Editing a helical minibinder against a bacterial transcriptional regulator

The starting design was a 93-residue minibinder that laid its second and third helices against a transcriptional regulator from Betaproteobacteria. Every structure and binding outcome described here was computed rather than measured.

Target sequence: MNIKAKAKKATKDLSPQAMEEVFARVAEYFNVLSEPSRLRIMYAVCSGEKSVSEVIELCGSSQANVSRHLTALHKAGILLRRKEGTTVFYSIADNATVEMCQTVCAKIAESLH

Starting design: EITLEEIMEMFEEFIELYEKEGPEAEEVKELRDKLIDNMYKLFVKYADDEYMDFFDEVMEAIFGAEDGSEEALEKAKEMFAKYVEKMEELMAQ

Folding the sequences together gives this model.
């Protein structure tokens, strides 16, 4: 199912007031993503579940900063968190977020020629 | 292995440096990051999954001190005290 058809199916029969709620939540979602460090972290996690240590290695940032951004993404519902022993893992909660970010990244990358 | 006592000393160092150099100083930010890293490592050793949201709140308060307001700094101190209390409880089990 392509993005246009999926969006139309999901919003079918919603009142104008419910659509305003959808727009507000979408705006909040983009607010969370409006930080380059968070986008870099999402990119690191989009290939599969990663430990905090693996994200640090891929992003080249301090553990504290990576942890802060992972927490923000988790609170927004973009990432799932699970703990196994002393290791904390993060994964993408919703493939739609990954697809949207990849689409925007590709579009912007194309425009930099 | 980092101990809770060493973390408490590191927090005192962070507050002292913060008050001397201000929240924007690179040395303050570096010490904050080291402090949070050590707090995290000790916390995940003893705490199970349900306490991770609590740790997130503590970390956010300590980062929040970067704001420079007296309220933000007091919140960071308050939340660090709660972290210490929680660690003492977890380590006593």
């Amino acid at each position: 199912m392509n993005i246009k058809a999926k969006a139309k199916k999901a919003t079918k029969d919603l009142s104008p007031q419910a659509m305003e709620e959808v727009f507000a939540r979408v705006a909040e979602y983009f607010n969370v993503l409006s930080e380059p460090s968070r986008l870099r972290i999402m990119y690191a996690v989009c290939s599969g579940e990663k430990s905090v240590s693996e994200v640090i290695e891929l992003c080249g940032s301090s553990q504290a900063n990576v942890s802060r951004h992972l927490t923000a993404l988790h609170k927004a519902g973009i990432l799932l968190r699970r703990k196994e022993g002393t290791t904390v893992f993060y994964s993408i909660a919703d493939n739609a977020t990954v697809e949207m970010c990849q689409t925007v990244c590709a579009k912007i990358a194309e425009s930099l020629h | 292995e980092i101990t809770l006592e060493e973390i408490m000393e590191m927090f005192e160092e962070f507050i002292e440096l913060y008050e001397k150099e201000g929240p924007e100083a690179e040395e303050v930010k570096e010490l904050r990051d080291k402090l949070i890293d050590n707090m995290y490592k000790l916390f995940v050793k003893y705490a199970d999954d349900e306490y991770m949201d609590f740790f997130d709140e503590v970390m956010e308060a300590i980062f929040g001190a970067e704001d420079g307001s007296e309220e933000a700094l007091e919140k960071a101190k308050e939340m660090f005290a709660k972290y210490v209390e929680k660690m003492e409880e977890l380590m006593a089990q």

On binder helix 2, D33, I36, D37 and Y40 covered target S62, Q63 and A64, while the backbones of binder V44 and the loop residue A47 hydrogen-bonded to target K83. On binder helix 3, M59 and F63 rested against the target helix running through A64 and T71. Binder D53 and D56 formed salt bridges with target R81, and binder E60 paired with target K75.

Trial 1 made the binder edits M59Q and F63Y, and the variant's predicted grip was looser than before. M59 had lain across target S67, R68 and T71, and F63 against target A64 and R68. The variant could not be placed reliably, perhaps because both edits added polarity to a patch suited to nonpolar packing.

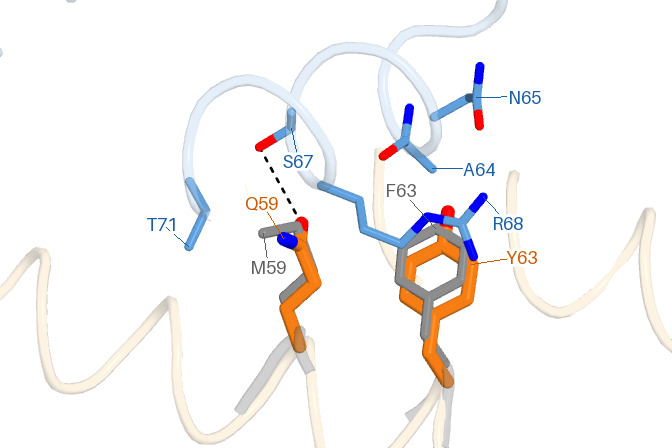
M59Q and F63Y near target A64, S67, R68 and T71, with old side chains gray, new ones orange and target residues blue. The close-ups each come from a single predicted structure, whose polar contacts are dashed; the text counts only contacts that most of the models share.

With E24D and D49Y in trial 2, binding was expected to increase. Loop position 24 made no lasting target contact either way. On helix 3, D49 had touched only target K83, whereas Y49 spread along target R81, R82 and K83 and hydrogen-bonded to the R81 backbone. That wider coverage of the strand probably outweighed binder M52's lost packing against target R81. This became the working design.

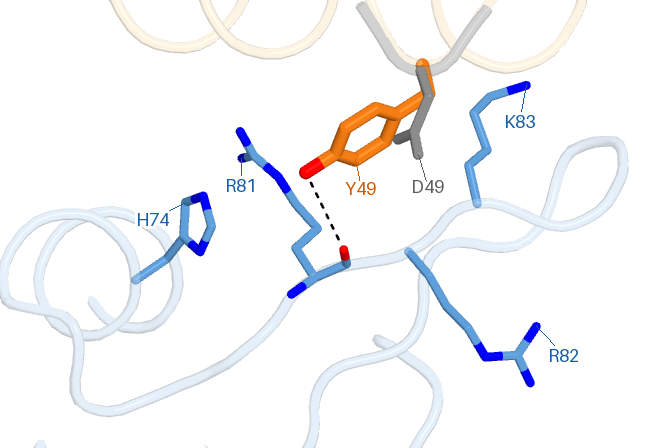
D49Y beside target R81, R82 and K83.

Trial 3 modified the binder through A47G, F63H and E66Q, and predicted affinity fell sharply. No dependable pose emerged. Glycine may have loosened the loop that bonded to target K83, histidine put a more polar ring by target A64, and glutamine removed a charge that had grazed target R68.

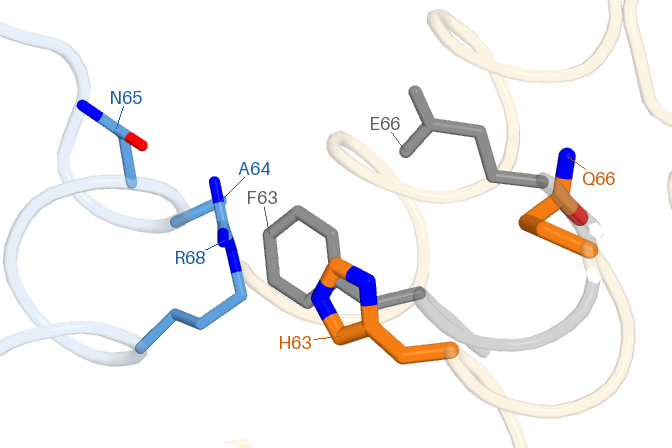
F63H and E66Q near target A64, N65 and R68.

In trial 4, D37Q with F63E was very harmful to modelled binding. D37 had leaned on target Q63, and the variant's placement was uncertain. Glutamate at 63 could in principle pair with target R68, but it seemed a poor substitute for a ring covering both that residue and target A64.

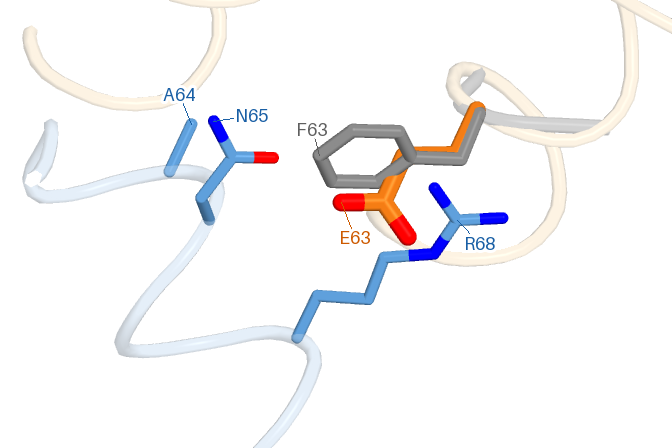
F63E near target A64, N65 and R68, with the variant laid onto the earlier design's pose.

The Y40R and K45L variant of trial 5 had a much looser predicted grip. On helix 2, Y40 had rested against target Q63, while K45 only brushed target T86. Losing the aromatic ring was the likelier cause, though there was no trustworthy pose to confirm it.

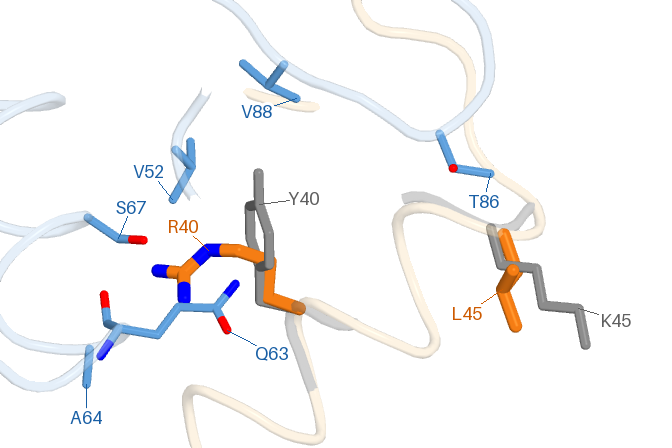
Y40R and K45L overlaid on the earlier pose, near target Q63, T86 and V88.

With V44M and M52E in trial 6, binding was expected to drop far below that of the working design. V44 had nestled against target K83 and T86, and M52 lay just within reach of target R81 and V88. The variant found no clear placement, possibly because a carboxylate was unwelcome beside the target's nonpolar V88.

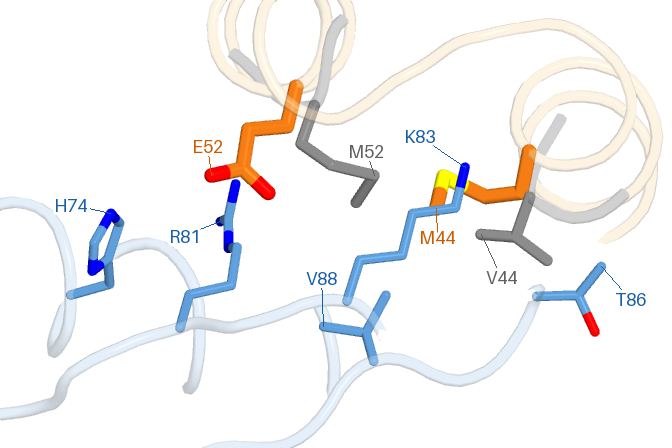
V44M and M52E near target R81, K83, T86 and V88.

Trial 7 introduced Y40V, Y49R and D56E, and computed affinity fell steeply. The edits removed the ring on target Q63, brought a positive charge to the basic target strand R81 to K83, and lengthened the acid linking target T71 and R81. The pose was unreliable, and the three effects could not be separated.

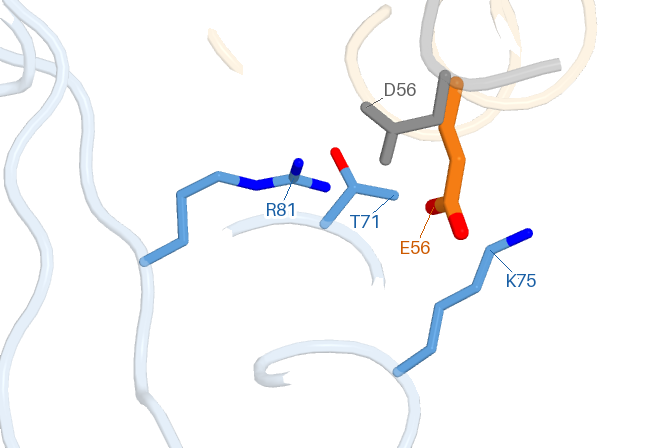
D56E overlaid on the earlier pose, near target T71, K75 and R81.

For predicted binding, M52V with F63E in trial 8 was very damaging. Valine shortened a side chain that only just reached target R81 and V88, and its branched shape generally suits helices less well. Glutamate again replaced the ring on target A64 and R68, and again no convincing pose resulted.

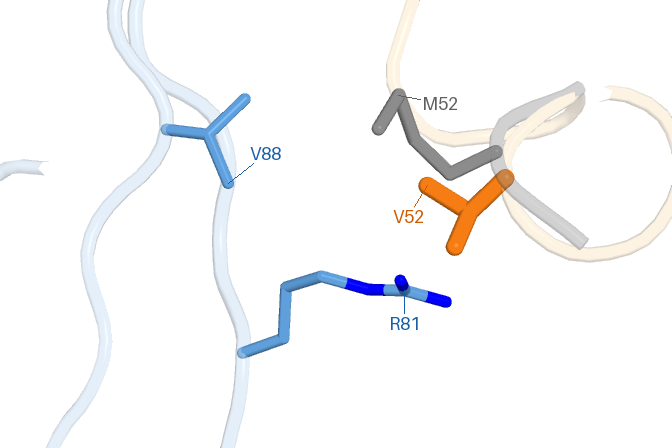
M52V overlaid on the earlier pose, near target R81 and V88.

Trial 9's K45Q and M59E variant had a far weaker modelled grip. It could not be positioned with confidence. Since K45 had scarcely met target T86, suspicion fell on exchanging the flexible, nonpolar M59 for a charge against target S67, R68 and T71.

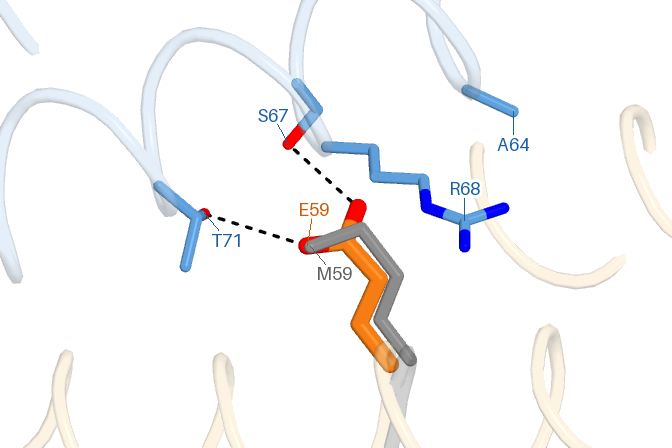
M59E beside target S67, R68 and T71.

After D37N, V44M and Y49D in trial 10, binding was expected to decrease. N37 still met target Q63. M44 kept the backbone bond to target K83 while trading target T86 for V88, so methionine there was compatible with a defined pose. D49 retreated to target K83 alone, which probably explained the decline, even though binder M52 regained target R81.

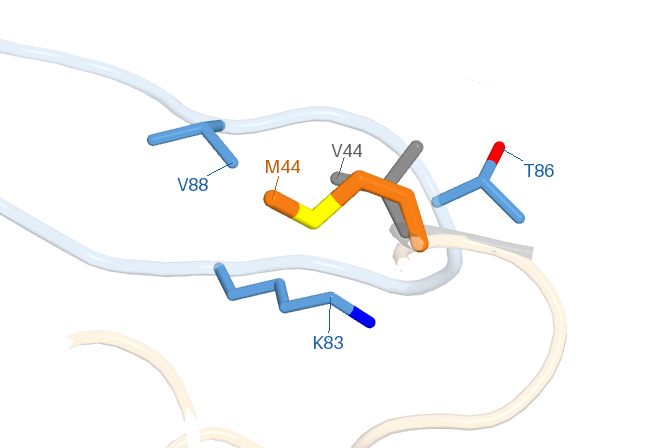
V44M near target K83, T86 and V88.

Trial 12's edits followed a related test in trial 11, which changed the binder through V44M, M52E and D53E; its predicted affinity fell heavily. D53 had formed a salt bridge with target R81, but the new contacts could not be established. Both variants carrying M52E had now lost their pose, whereas V44M without it had not, which pointed tentatively to the charge at 52.

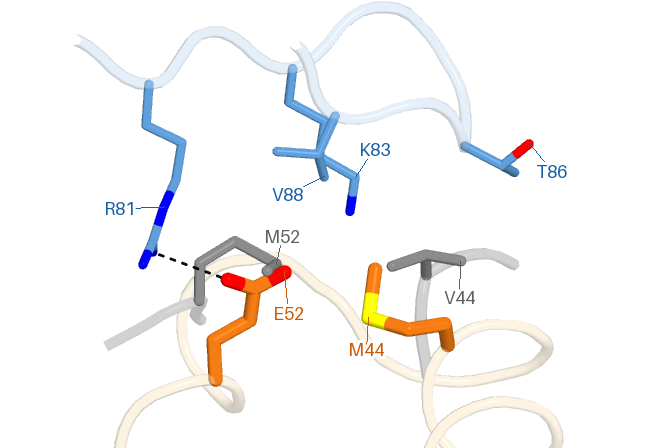
V44M and M52E beside target R81, K83, T86 and V88.

In trial 12, K41E, Y49H and E60L together made little difference to predicted binding. Position 41 stayed at the fringe of target Q63. H49 kept the packing along target R81 to K83 without the hydrogen bond, and L60 gave up the salt bridge to target K75. In possible compensation, binder E57 took over that bridge and binder D37 bonded to the target A64 backbone. The edits were not kept.

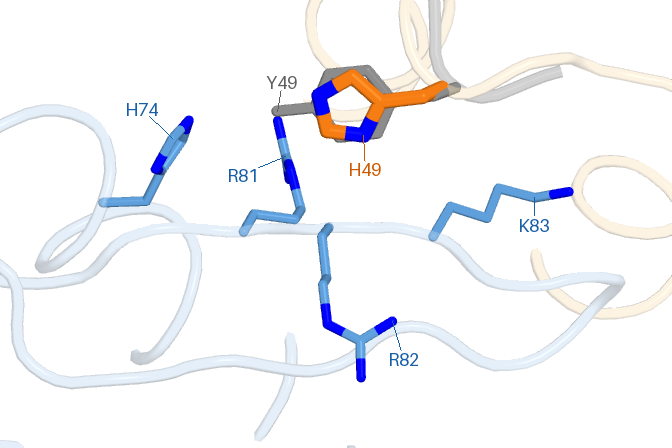
Y49H beside target R81, R82 and K83.

The Y49E and Y51E variant of trial 13 had a tighter predicted grip. E49 lay against target R82 and K83 and hydrogen-bonded to the K83 backbone, while binder M52 gained packing on target R81 and K83. Glutamate plausibly suited this basic strand while reaching further than aspartate. Position 51 had no stable target contact, though its new charge might have contributed. Both edits entered the working design.

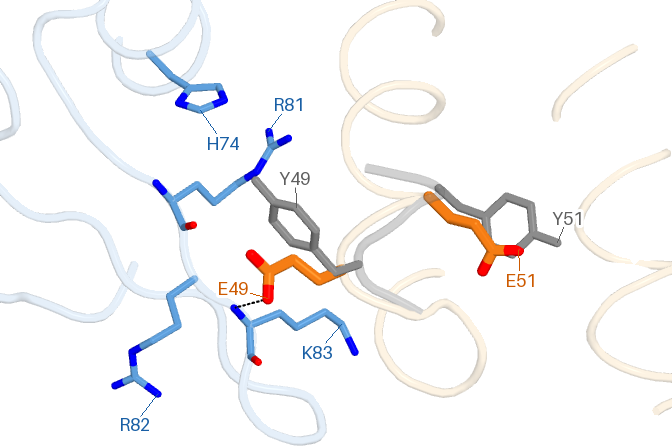
Y49E and Y51E with target R81, R82 and K83.

With D48N, E49N and F55Y in trial 14, binding was expected to rise above that of the working design. N49 gave up packing on target R82 but kept the bond to the target K83 backbone, and it bonded to target R81 through both its own backbone and its side chain. An amide can donate and accept hydrogen bonds, which may explain the fit. Loop position 48 still only skimmed target K83, and 55 made no consistent contact. All three edits were carried forward.

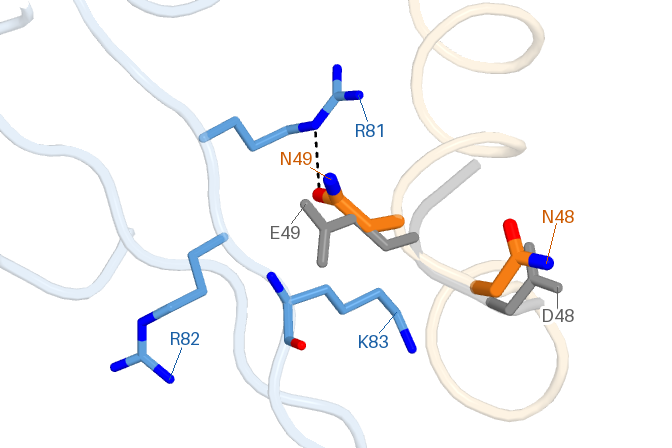
E49N and D48N near target R81, R82 and K83.

Trial 15 brought in M52W and F63E, and modelled affinity fell sharply. No reliable pose remained. Tryptophan may have crowded the space M52 filled against target R81 and K83, but losing F63 from target A64 and R68 could have been enough.

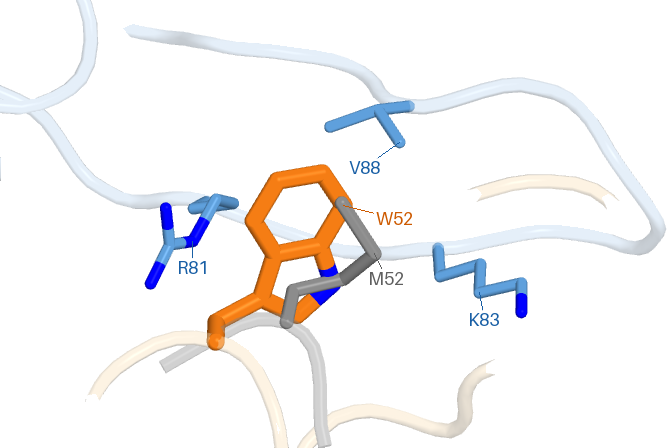
M52W near target R81, K83 and V88.

In trial 16, V44A with E50N was harmful to predicted binding. A44 retained the backbone bond to target K83 but no longer packed against target K83 or T86, presumably being too small. Position 50 remained marginal to target R81. Binder N49 also lost its bond to the target K83 backbone, and a new contact between binder Y40 and target V88 apparently did not compensate.

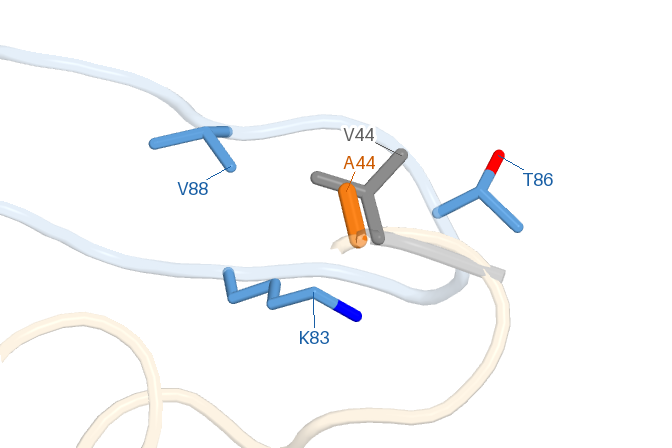
V44A beside target K83, T86 and V88.

Trial 17's Y40M and K45M variant had a much looser computed grip. M40 lost steady contact with target Q63, while position 45 still only grazed target T86. Binder D37 gained a hydrogen bond to target Q63, but binder N49 lost both of its bonds to target R81, suggesting that Y40 had helped seat the wider interface.

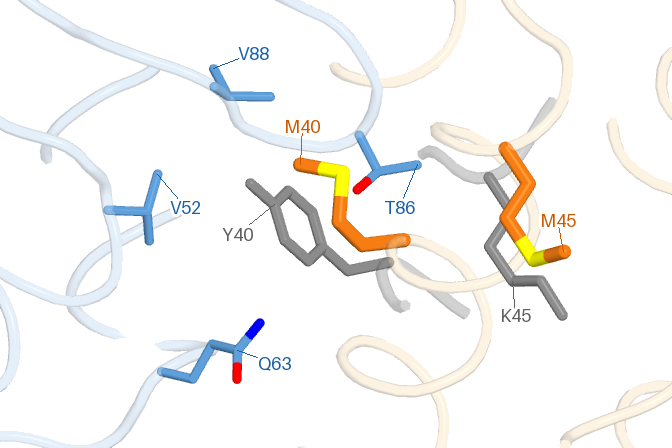
Y40M and K45M near target Q63, T86 and V88.

The best design overall came from trial 14. It differed from the start by E24D, D48N, D49N, Y51E and F55Y, and was predicted to bind far better, with a confidently modelled interface.

Final design: EITLEEIMEMFEEFIELYEKEGPDAEEVKELRDKLIDNMYKLFVKYANNEEMDFYDEVMEAIFGAEDGSEEALEKAKEMFAKYVEKMEELMAQ

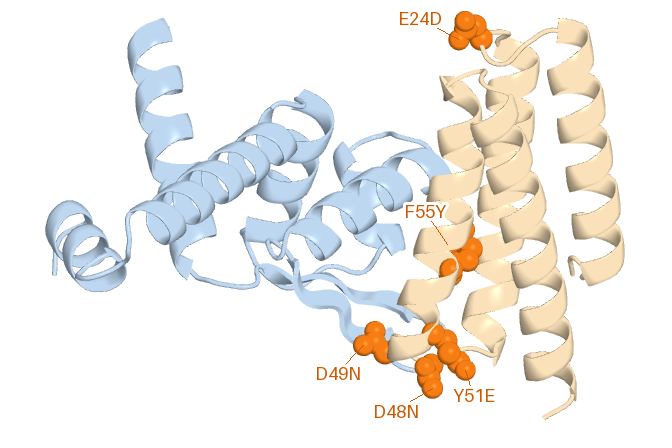
The whole final complex, with the target pale blue, the binder pale orange and side chains that differ from the start as orange spheres.

The predictions favored a binder that held both the target helix and the neighboring strand. At the helix, that meant nonpolar binder I36, M59 and F63 over target A64 to T71, with aromatic binder Y40 on target Q63. At the strand, they favored valine at binder 44, methionine at 52, backbone bonds from 44 and 47 to target K83, and a residue at 49 able to hydrogen-bond to the target backbone, asparagine in the best combination. Acidic binder D53, D56, E60 and E66 complemented target R81, K75 and R68, although E60 appeared replaceable. Because edits always came in groups, individual blame remained an inference, but the predictions argued against polar or charged replacements at 59 and 63, an acid at 52, shrinking 44 and removing the ring at 40.